Student: The target is bacterial L-fucose mutarotase: MLKTISPLISPELLKVLAEMGHGDEIIFSDAHFPAHSMGPQVIRADGLKVSELLHAIIPLFELDSYAPPLVMMAAVEGDSLDPHVEARYRDALSRQAPCPAITRIDRYAFYARAKKSFAIVVTGECAKYGNILLKKGVTP

The starting minibinder is: GLSYEDRLMREQMDRKLDYMDALEKYGEDSPQAKRAPRRYDRAIRKKRRYQRLERALKALGVASTEEELDAIIEAIMNQ

Folding the sequences together gives this model.
């Protein structure tokens, strides 16, 4: 185990985080997201929740400051969002700085964006709208 | 217009959402949640079949554009 790096971060995930450049995007998905049919490389984290991984990786991950760095799915018409999901993700991301705004896009736009991501991390997350996309910024 | 690939991906996402709705309403261990994934599984299998045809047809060089390839695959899959 590397000192100062959370043990929740697999060697595969650490490699991906290091390889991502400015503007590259990574998704942390729910357990049922069809990641293997999207195109990007897939990292499996089946035993972990999204908020746990977000908390673990944010000290190593500079969020973009030029475009919205956090993107989630909007609820479909007739449905509603569980505010506890967003609250958990925002809390996890607030370790070193206040969490930026989360941008909500419709599910088809999110799916289309996932096709262009650098990687998709499939978690054990059970929340229906619990997928989140992070955009990497410039490391200071 | 959406390509056939995009329509299959949208179907996949819609059936995923239906499945997760069943899990939320009835619970992971319920008969409804155990039966709900059939339409999702079907959507997954159609996308996989698309991918297999895409790889095979690219290897054979049968299309000059992605749009042409998509149309050929749709024609094959809907026979």
């Amino acid at each position: 185990m590397l000192k100062t790096i959370s043990p929740l971060i697999s060697p595969e995930l650490l490699k991906v985080l290091a390889e991502m450049g400015h503007g590259d995007e990574i998704i942390f998905s729910d357990a049922h997201f069809p990641a293997h049919s999207m195109g990007p490389q897939v990292i499996r984290a089946d035993g972990l929740k999204v908020s746990e991984l977000l908390h673990a990786i944010i000290p190593l991950f500079e969020l973009d400051s030029y475009a919205p760095p956090l993107v989630m799915m909007a609820a479909v018409e007739g449905d509603s969002l569980d505010p506890h999901v967003e609250a958990r993700y925002r809390d996890a991301l607030s370790r070193q700085a206040p969490c930026p705004a989360i941008t909500r896009i419709d599910r088809y736009a999110f799916y289309a964006r996932a096709k262009k991501s650098f990687a998709i991390v499939v978690t054990g997350e059970c929340a229906k709208y619990g997928n989140i996309l992070l955009k990497k910024g410039v490391t200071p | 217009g959406l390509s056939y690939e995009d329509r299959l991906m949208r179907e996949q996402m819609d059936r995923k959402l239906d499945y997760m709705d069943a899990l939320e309403k009835y619970g992971e261990d319920s008969p409804q949640a155990k039966r709900a994934p059939r339409r999702y599984d079907r959507a997954i299998r159609k996308k996989r079949r698309y991918q297999r045809l895409e790889r095979a047809l690219k290897a054979l060089g049968v299309a000059s554009t992605e749009e042409e390839l998509d149309a050929i695959i749709e024609a094959i899959m809907n026979q």

All structures and binding effects here are inferred by computation rather than measured.

The first design is D21K. In binder helix 1, Asp21 forms a salt bridge with target Lys128 but lies near the like-charged Asp79. True or false: D21K weakens binding.

Tutor: False; predicted binding barely shifts. Lys21 rests against target Val76 and Asp79, and the binder's pose moves. Relieving the repulsion may offset losing the bridge. The starting design remains the parent.

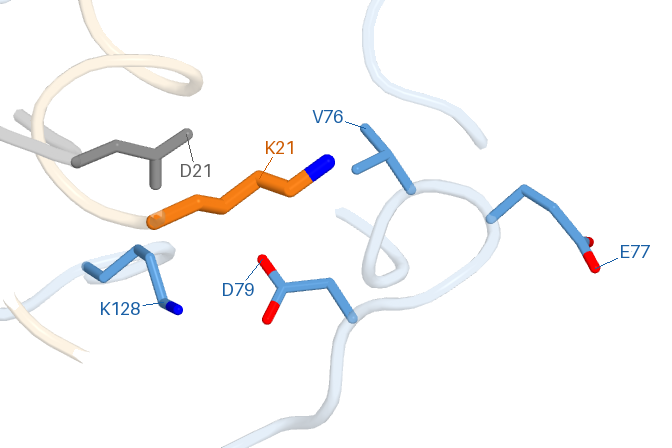
D21K beside target Val76, Asp79 and Lys128, with the old side chain gray, the new one orange and target residues blue. Throughout, dashed lines are the polar contacts of just the one model drawn; the discussion ignores those that don't recur across predictions.

Student: Lys16, in binder helix 1, bridges to target Asp30 and touches His32 and Phe33. True or false: with K16Y, the binder no longer binds as well as the parent.

Tutor: False; it is predicted to bind far better. Tyr16 hydrogen-bonds to target Asp30 and Asn131 and nestles against Asp30, His32, Phe33 and Pro34. These loops seem to suit a ring with a polar tip. This becomes the parent.

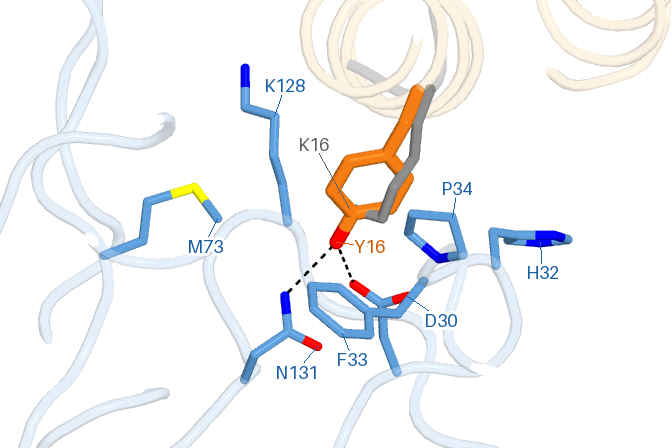
K16Y among target Asp30, His32, Phe33, Pro34 and Asn131.

Student: Binder Tyr19 and Met20 both touch target His32, and Met20 also meets Asp30 and Lys128. Is Y19Q+M20W an improvement?

Tutor: No, it's a predicted step backward. Trp20 adds a hydrogen bond to target Asp30 and reaches Cys126 and Ala127, but Gln19 only grazes His32. Either the lost tyrosine ring or tryptophan's bulk could be responsible.

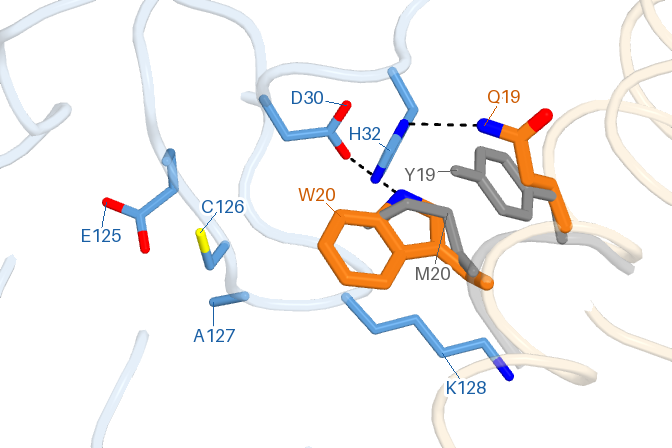
Y19Q+M20W near target Asp30, His32, Cys126, Ala127 and Lys128.

Student: In binder helix 2, Lys47 hydrogen-bonds to the backbone of target Ser37. True or false: K47G makes a weaker binder.

Tutor: False; modelled binding hardly moves. Gly47 makes no lasting contact, suggesting that bond contributes little. The parent keeps lysine.

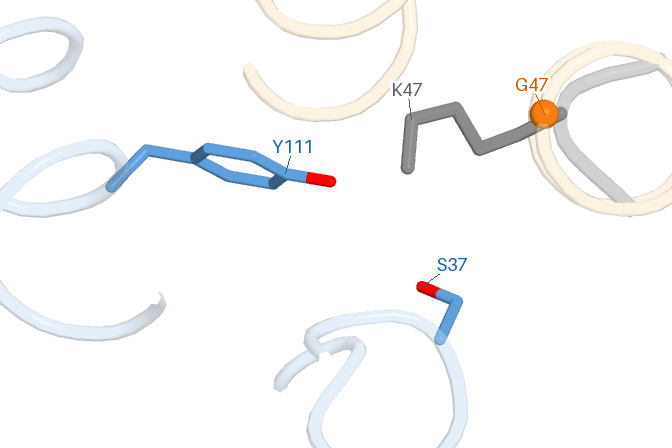
K47G with target Ser37 and Tyr111.

Student: Gln12, in binder helix 1, touches target Pro34 and hydrogen-bonds to Ser37 and Tyr111. True or false: Q12M binds less well than the parent.

Tutor: False; computed binding improves, and Q12M carries forward. Met12 gives up those bonds and lies against target Pro34 and Ser37, while binder Arg48 gains a hydrogen bond to Ser37. Nonpolar contact beside the proline probably outweighs bonds that water can also supply.

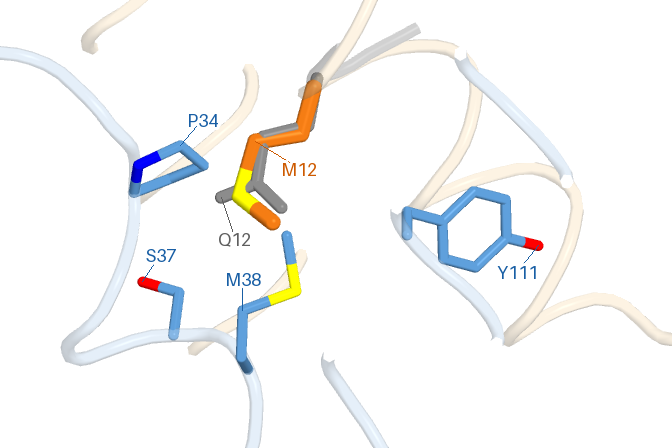
Q12M near target Pro34, Ser37 and Tyr111.

Student: Binder Asp6, early in helix 1, only brushes target Lys115. Does D6E improve on the parent?

Tutor: No, it's predicted to be on par. Despite its longer reach, Glu6 finds no stable partner, and Asp6 stays.

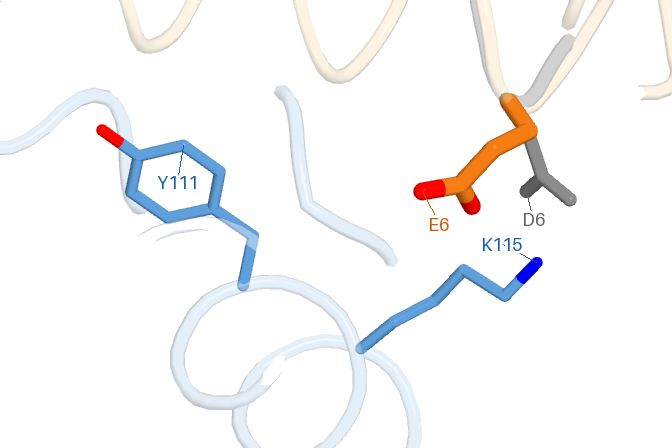
D6E with target Tyr111 and Lys115.

Student: Binder Glu24 pairs with target Lys128, close to the negative Asp79. True or false: E24D weakens binding.

Tutor: False; expected binding is about the same. Asp24 keeps the salt bridge and leans on target Lys128, so either acid seems to serve. The parent is unchanged.

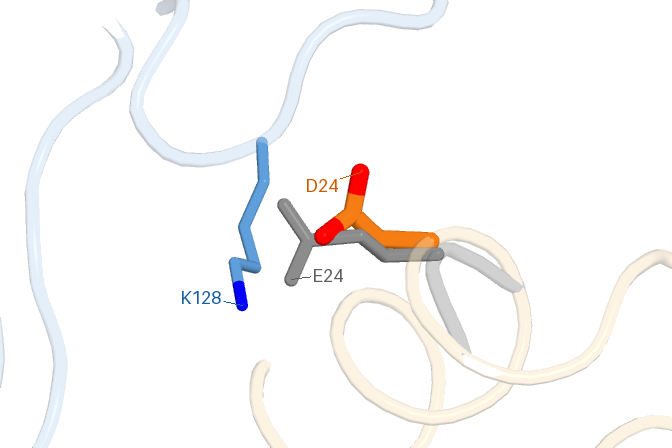
E24D beside target Lys128.

Student: Binder Met9 lies against Tyr111 and Lys115 on a target helix. True or false: M9N falls short of the parent.

Tutor: False; it is modelled to bind just as well. Asn9 touches and hydrogen-bonds to target Tyr111, perhaps compensating for the lost Lys115 contact and the lost bond from binder Arg48 to target Ser37. Met9 stays.

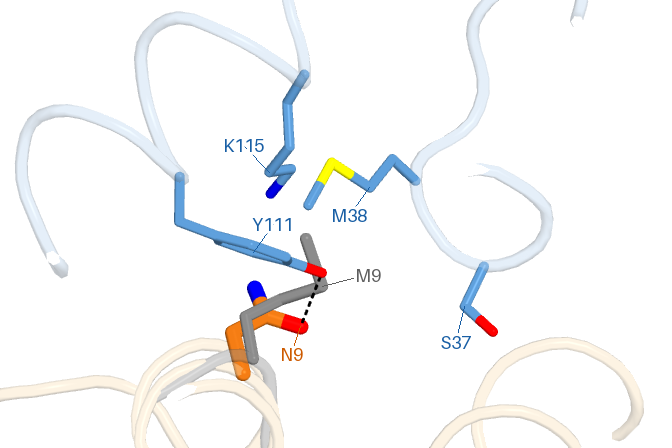
M9N near target Tyr111 and Lys115.

Student: In binder helix 2, Lys47 now just skims target Ser37, while Arg48 hydrogen-bonds to it. Is K47V+R48W an improvement?

Tutor: Yes, a predicted improvement, and both substitutions join the parent. Val47 still skims target Ser37, and Trp48 retains a hydrogen bond to it. The contacts don't explain the gain, and neither substitution can be credited alone.

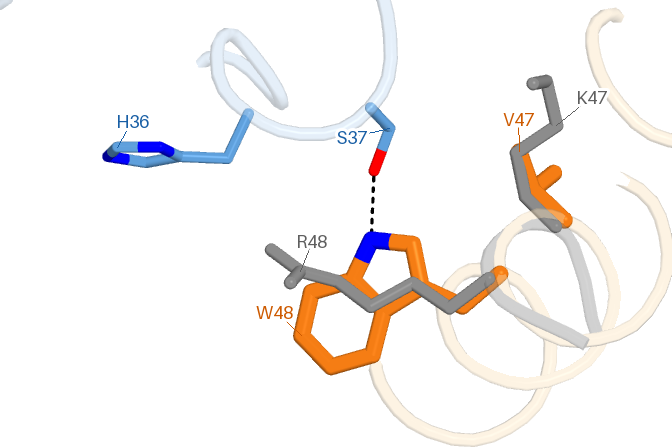
K47V+R48W near target His36 and Ser37.

Student: Binder Tyr16 sits against target Asp30, His32, Phe33 and Pro34, bonding to Asp30 and Asn131. True or false: Y16M makes a weaker binder.

Tutor: True, it is predicted to be far weaker. Met16 touches only target His32 and Pro34, and the hydrogen bonds vanish. A flexible nonpolar chain apparently cannot replace the ring and hydroxyl.

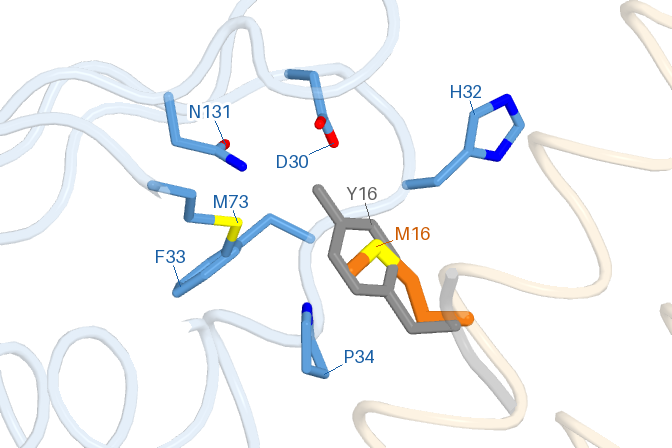
Y16M among target Asp30, His32, Phe33, Pro34 and Asn131.

Student: Pro37, in binder helix 2, has no persistent target contact. True or false: P37R binds less well than the parent.

Tutor: False; it is computed to bind better and becomes the parent. Arg37 scarcely reaches target His32, so direct contact explains little. Replacing proline may steady the helix, and binder Glu24 no longer sits near the like-charged target Asp79, which could help.

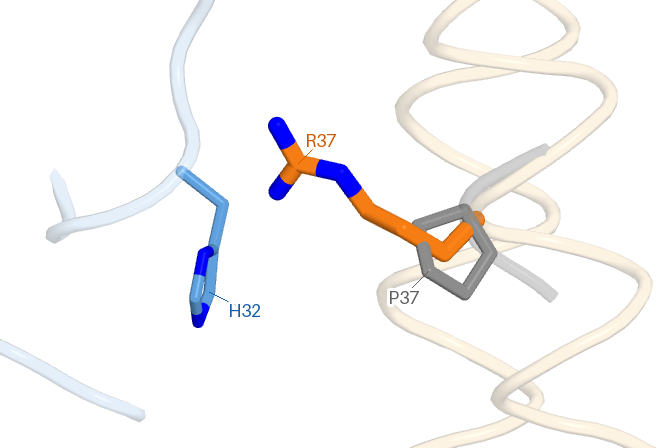
P37R with target His32.

Student: In this parent, binder Asp6 hydrogen-bonds to target Tyr111 through both backbone and side chain. Is D6E an improvement here?

Tutor: No, the prediction puts it level, and Asp6 stays. Glu6 only grazes target Tyr111, so those bonds appear dispensable.

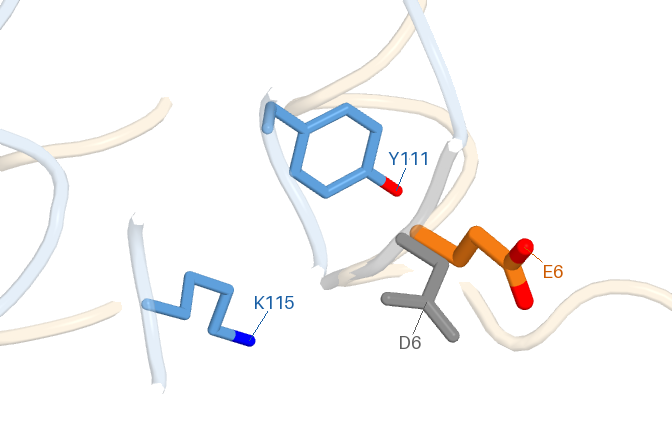
D6E near target Tyr111 and Lys115.

Student: Binder Tyr19 rests on target His32. True or false: Y19F weakens binding.

Tutor: False; predicted binding scarcely changes. Phe19 keeps that contact, suggesting the hydroxyl is unnecessary here. The parent retains tyrosine.

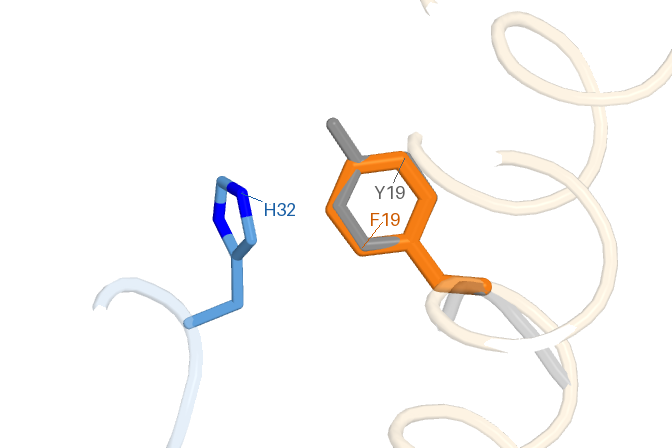
Y19F beside target His32.

Student: Binder Arg10 contacts target Tyr108 and Tyr111, and binder Met13 contacts target Pro34 and Tyr111. True or false: R10A+M13F no longer matches the parent.

Tutor: True, it is expected to bind less well. Ala10 keeps only target Tyr108, while Phe13 adds target Phe33, Met38, Met73 and Arg107. Losing arginine's long chain may cost more than the ring adds, or the ring may crowd the site; this pair cannot tell us which.

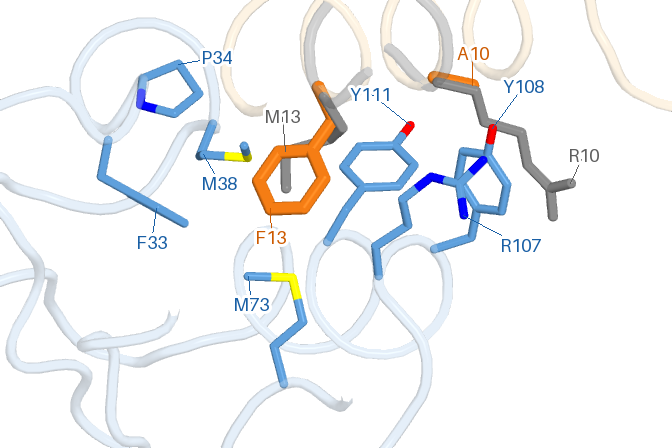
R10A+M13F among target Phe33, Pro34, Met38, Met73, Arg107, Tyr108 and Tyr111.

Student: Binder Tyr16 bonds to target Asp30 and Asn131, and binder Asp21 pairs with target Lys128 near Asp79. Is Y16Q+D21L an improvement?

Tutor: No, modelled binding takes a step backward. Gln16 hydrogen-bonds to target Asp30 and Tyr111 and touches His32, but loses Phe33, Pro34 and Asn131. Leu21 hardly reaches target Asp79 or Lys128. Losing tyrosine is a plausible cause, given Y16M, though the missing salt bridge may contribute.

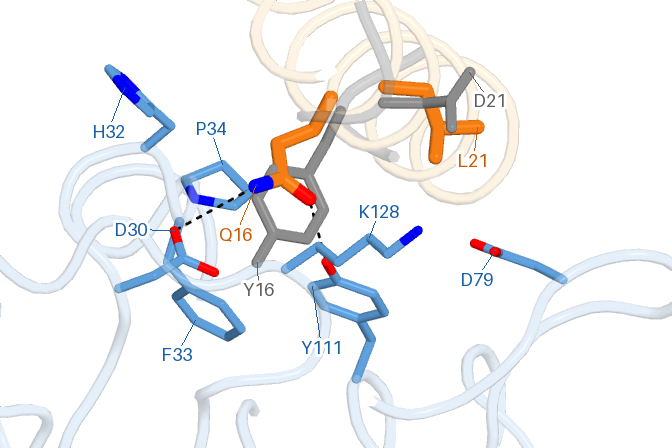
Y16Q+D21L near target Asp30, His32, Asp79, Tyr111 and Lys128.

Student: Binder Asp6 bonds to target Tyr111, and binder Met9 touches target Met38, Tyr111 and Lys115. True or false: D6E+M9F makes a weaker binder.

Tutor: False; computed binding is much the same, and neither is kept. Glu6 brushes target Tyr111, while Phe9 lies against Tyr111 and Lys115. This end of the binder helix seems tolerant.

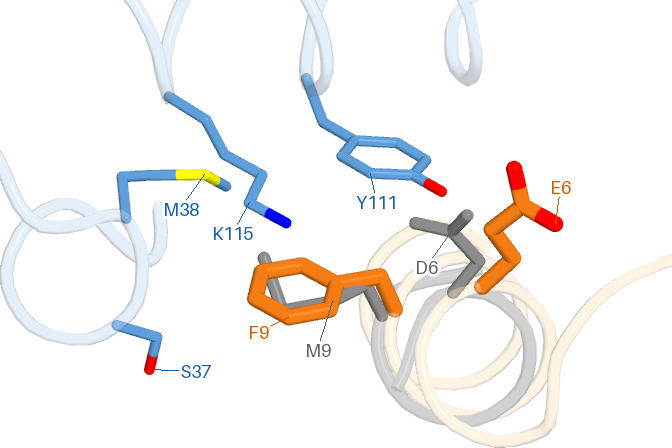
D6E+M9F near target Met38, Tyr111 and Lys115.

Student: Binder Glu24 forms a salt bridge with target Lys128. True or false: E24Q binds less well than the parent.

Tutor: False; it is predicted to bind just as well. Neutral Gln24 makes only glancing contact with target Lys128, so the bridge probably adds little. Glu24 stays.

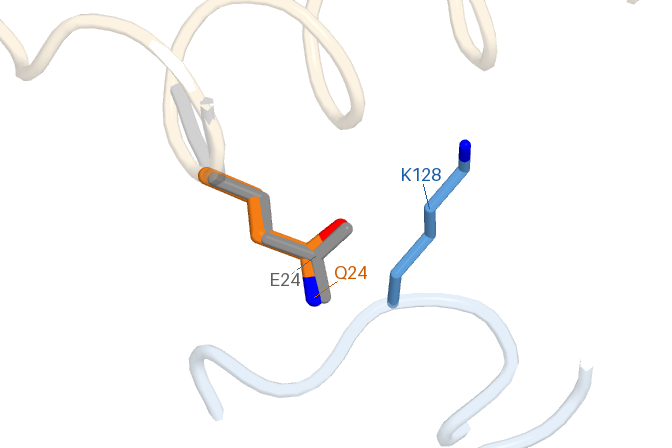
E24Q beside target Lys128.

Student: Which design is best overall?

Tutor: The one carrying Q12M+K16Y+P37R+K47V+R48W, predicted to bind far better than the start: GLSYEDRLMREMMDRYLDYMDALEKYGEDSPQAKRARRRYDRAIRKVWRYQRLERALKALGVASTEEELDAIIEAIMNQ

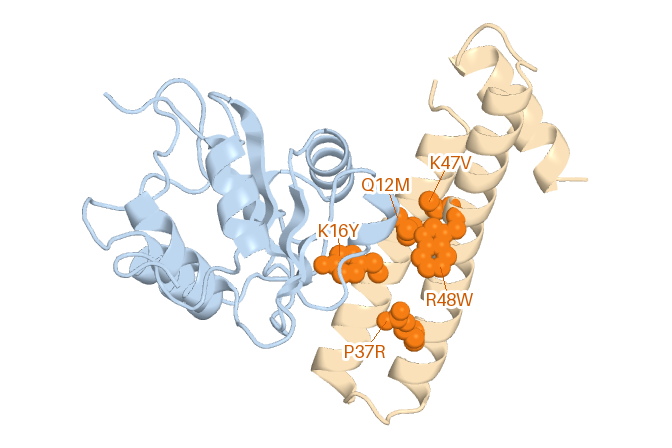
The final complex, with the target pale blue, the binder pale orange and side chains that differ from the start as orange spheres.

Student: What does this target want from a binder?

Tutor: Above all, the predictions favor tyrosine at binder position 16, its ring against target His32, Phe33 and Pro34 and its polar tip reaching Asp30 and Asn131. They also prefer nonpolar methionine to glutamine at position 12, beside target Pro34. In binder helix 2, they favor arginine over proline at 37, and Val47 with Trp48 as a pair, for less clear reasons.

They support keeping binder Arg10 and Met13 against target Tyr111, and an aromatic residue at 19 with Met20 against target His32, although the evidence of harm there comes from paired substitutions. Binder positions 6, 9, 21 and 24 tolerate the single substitutions tried, even when salt bridges go. Avoid replacing Tyr16, and be wary of trimming one interface side chain while enlarging its neighbor: extra contacts alone do not ensure better predicted binding.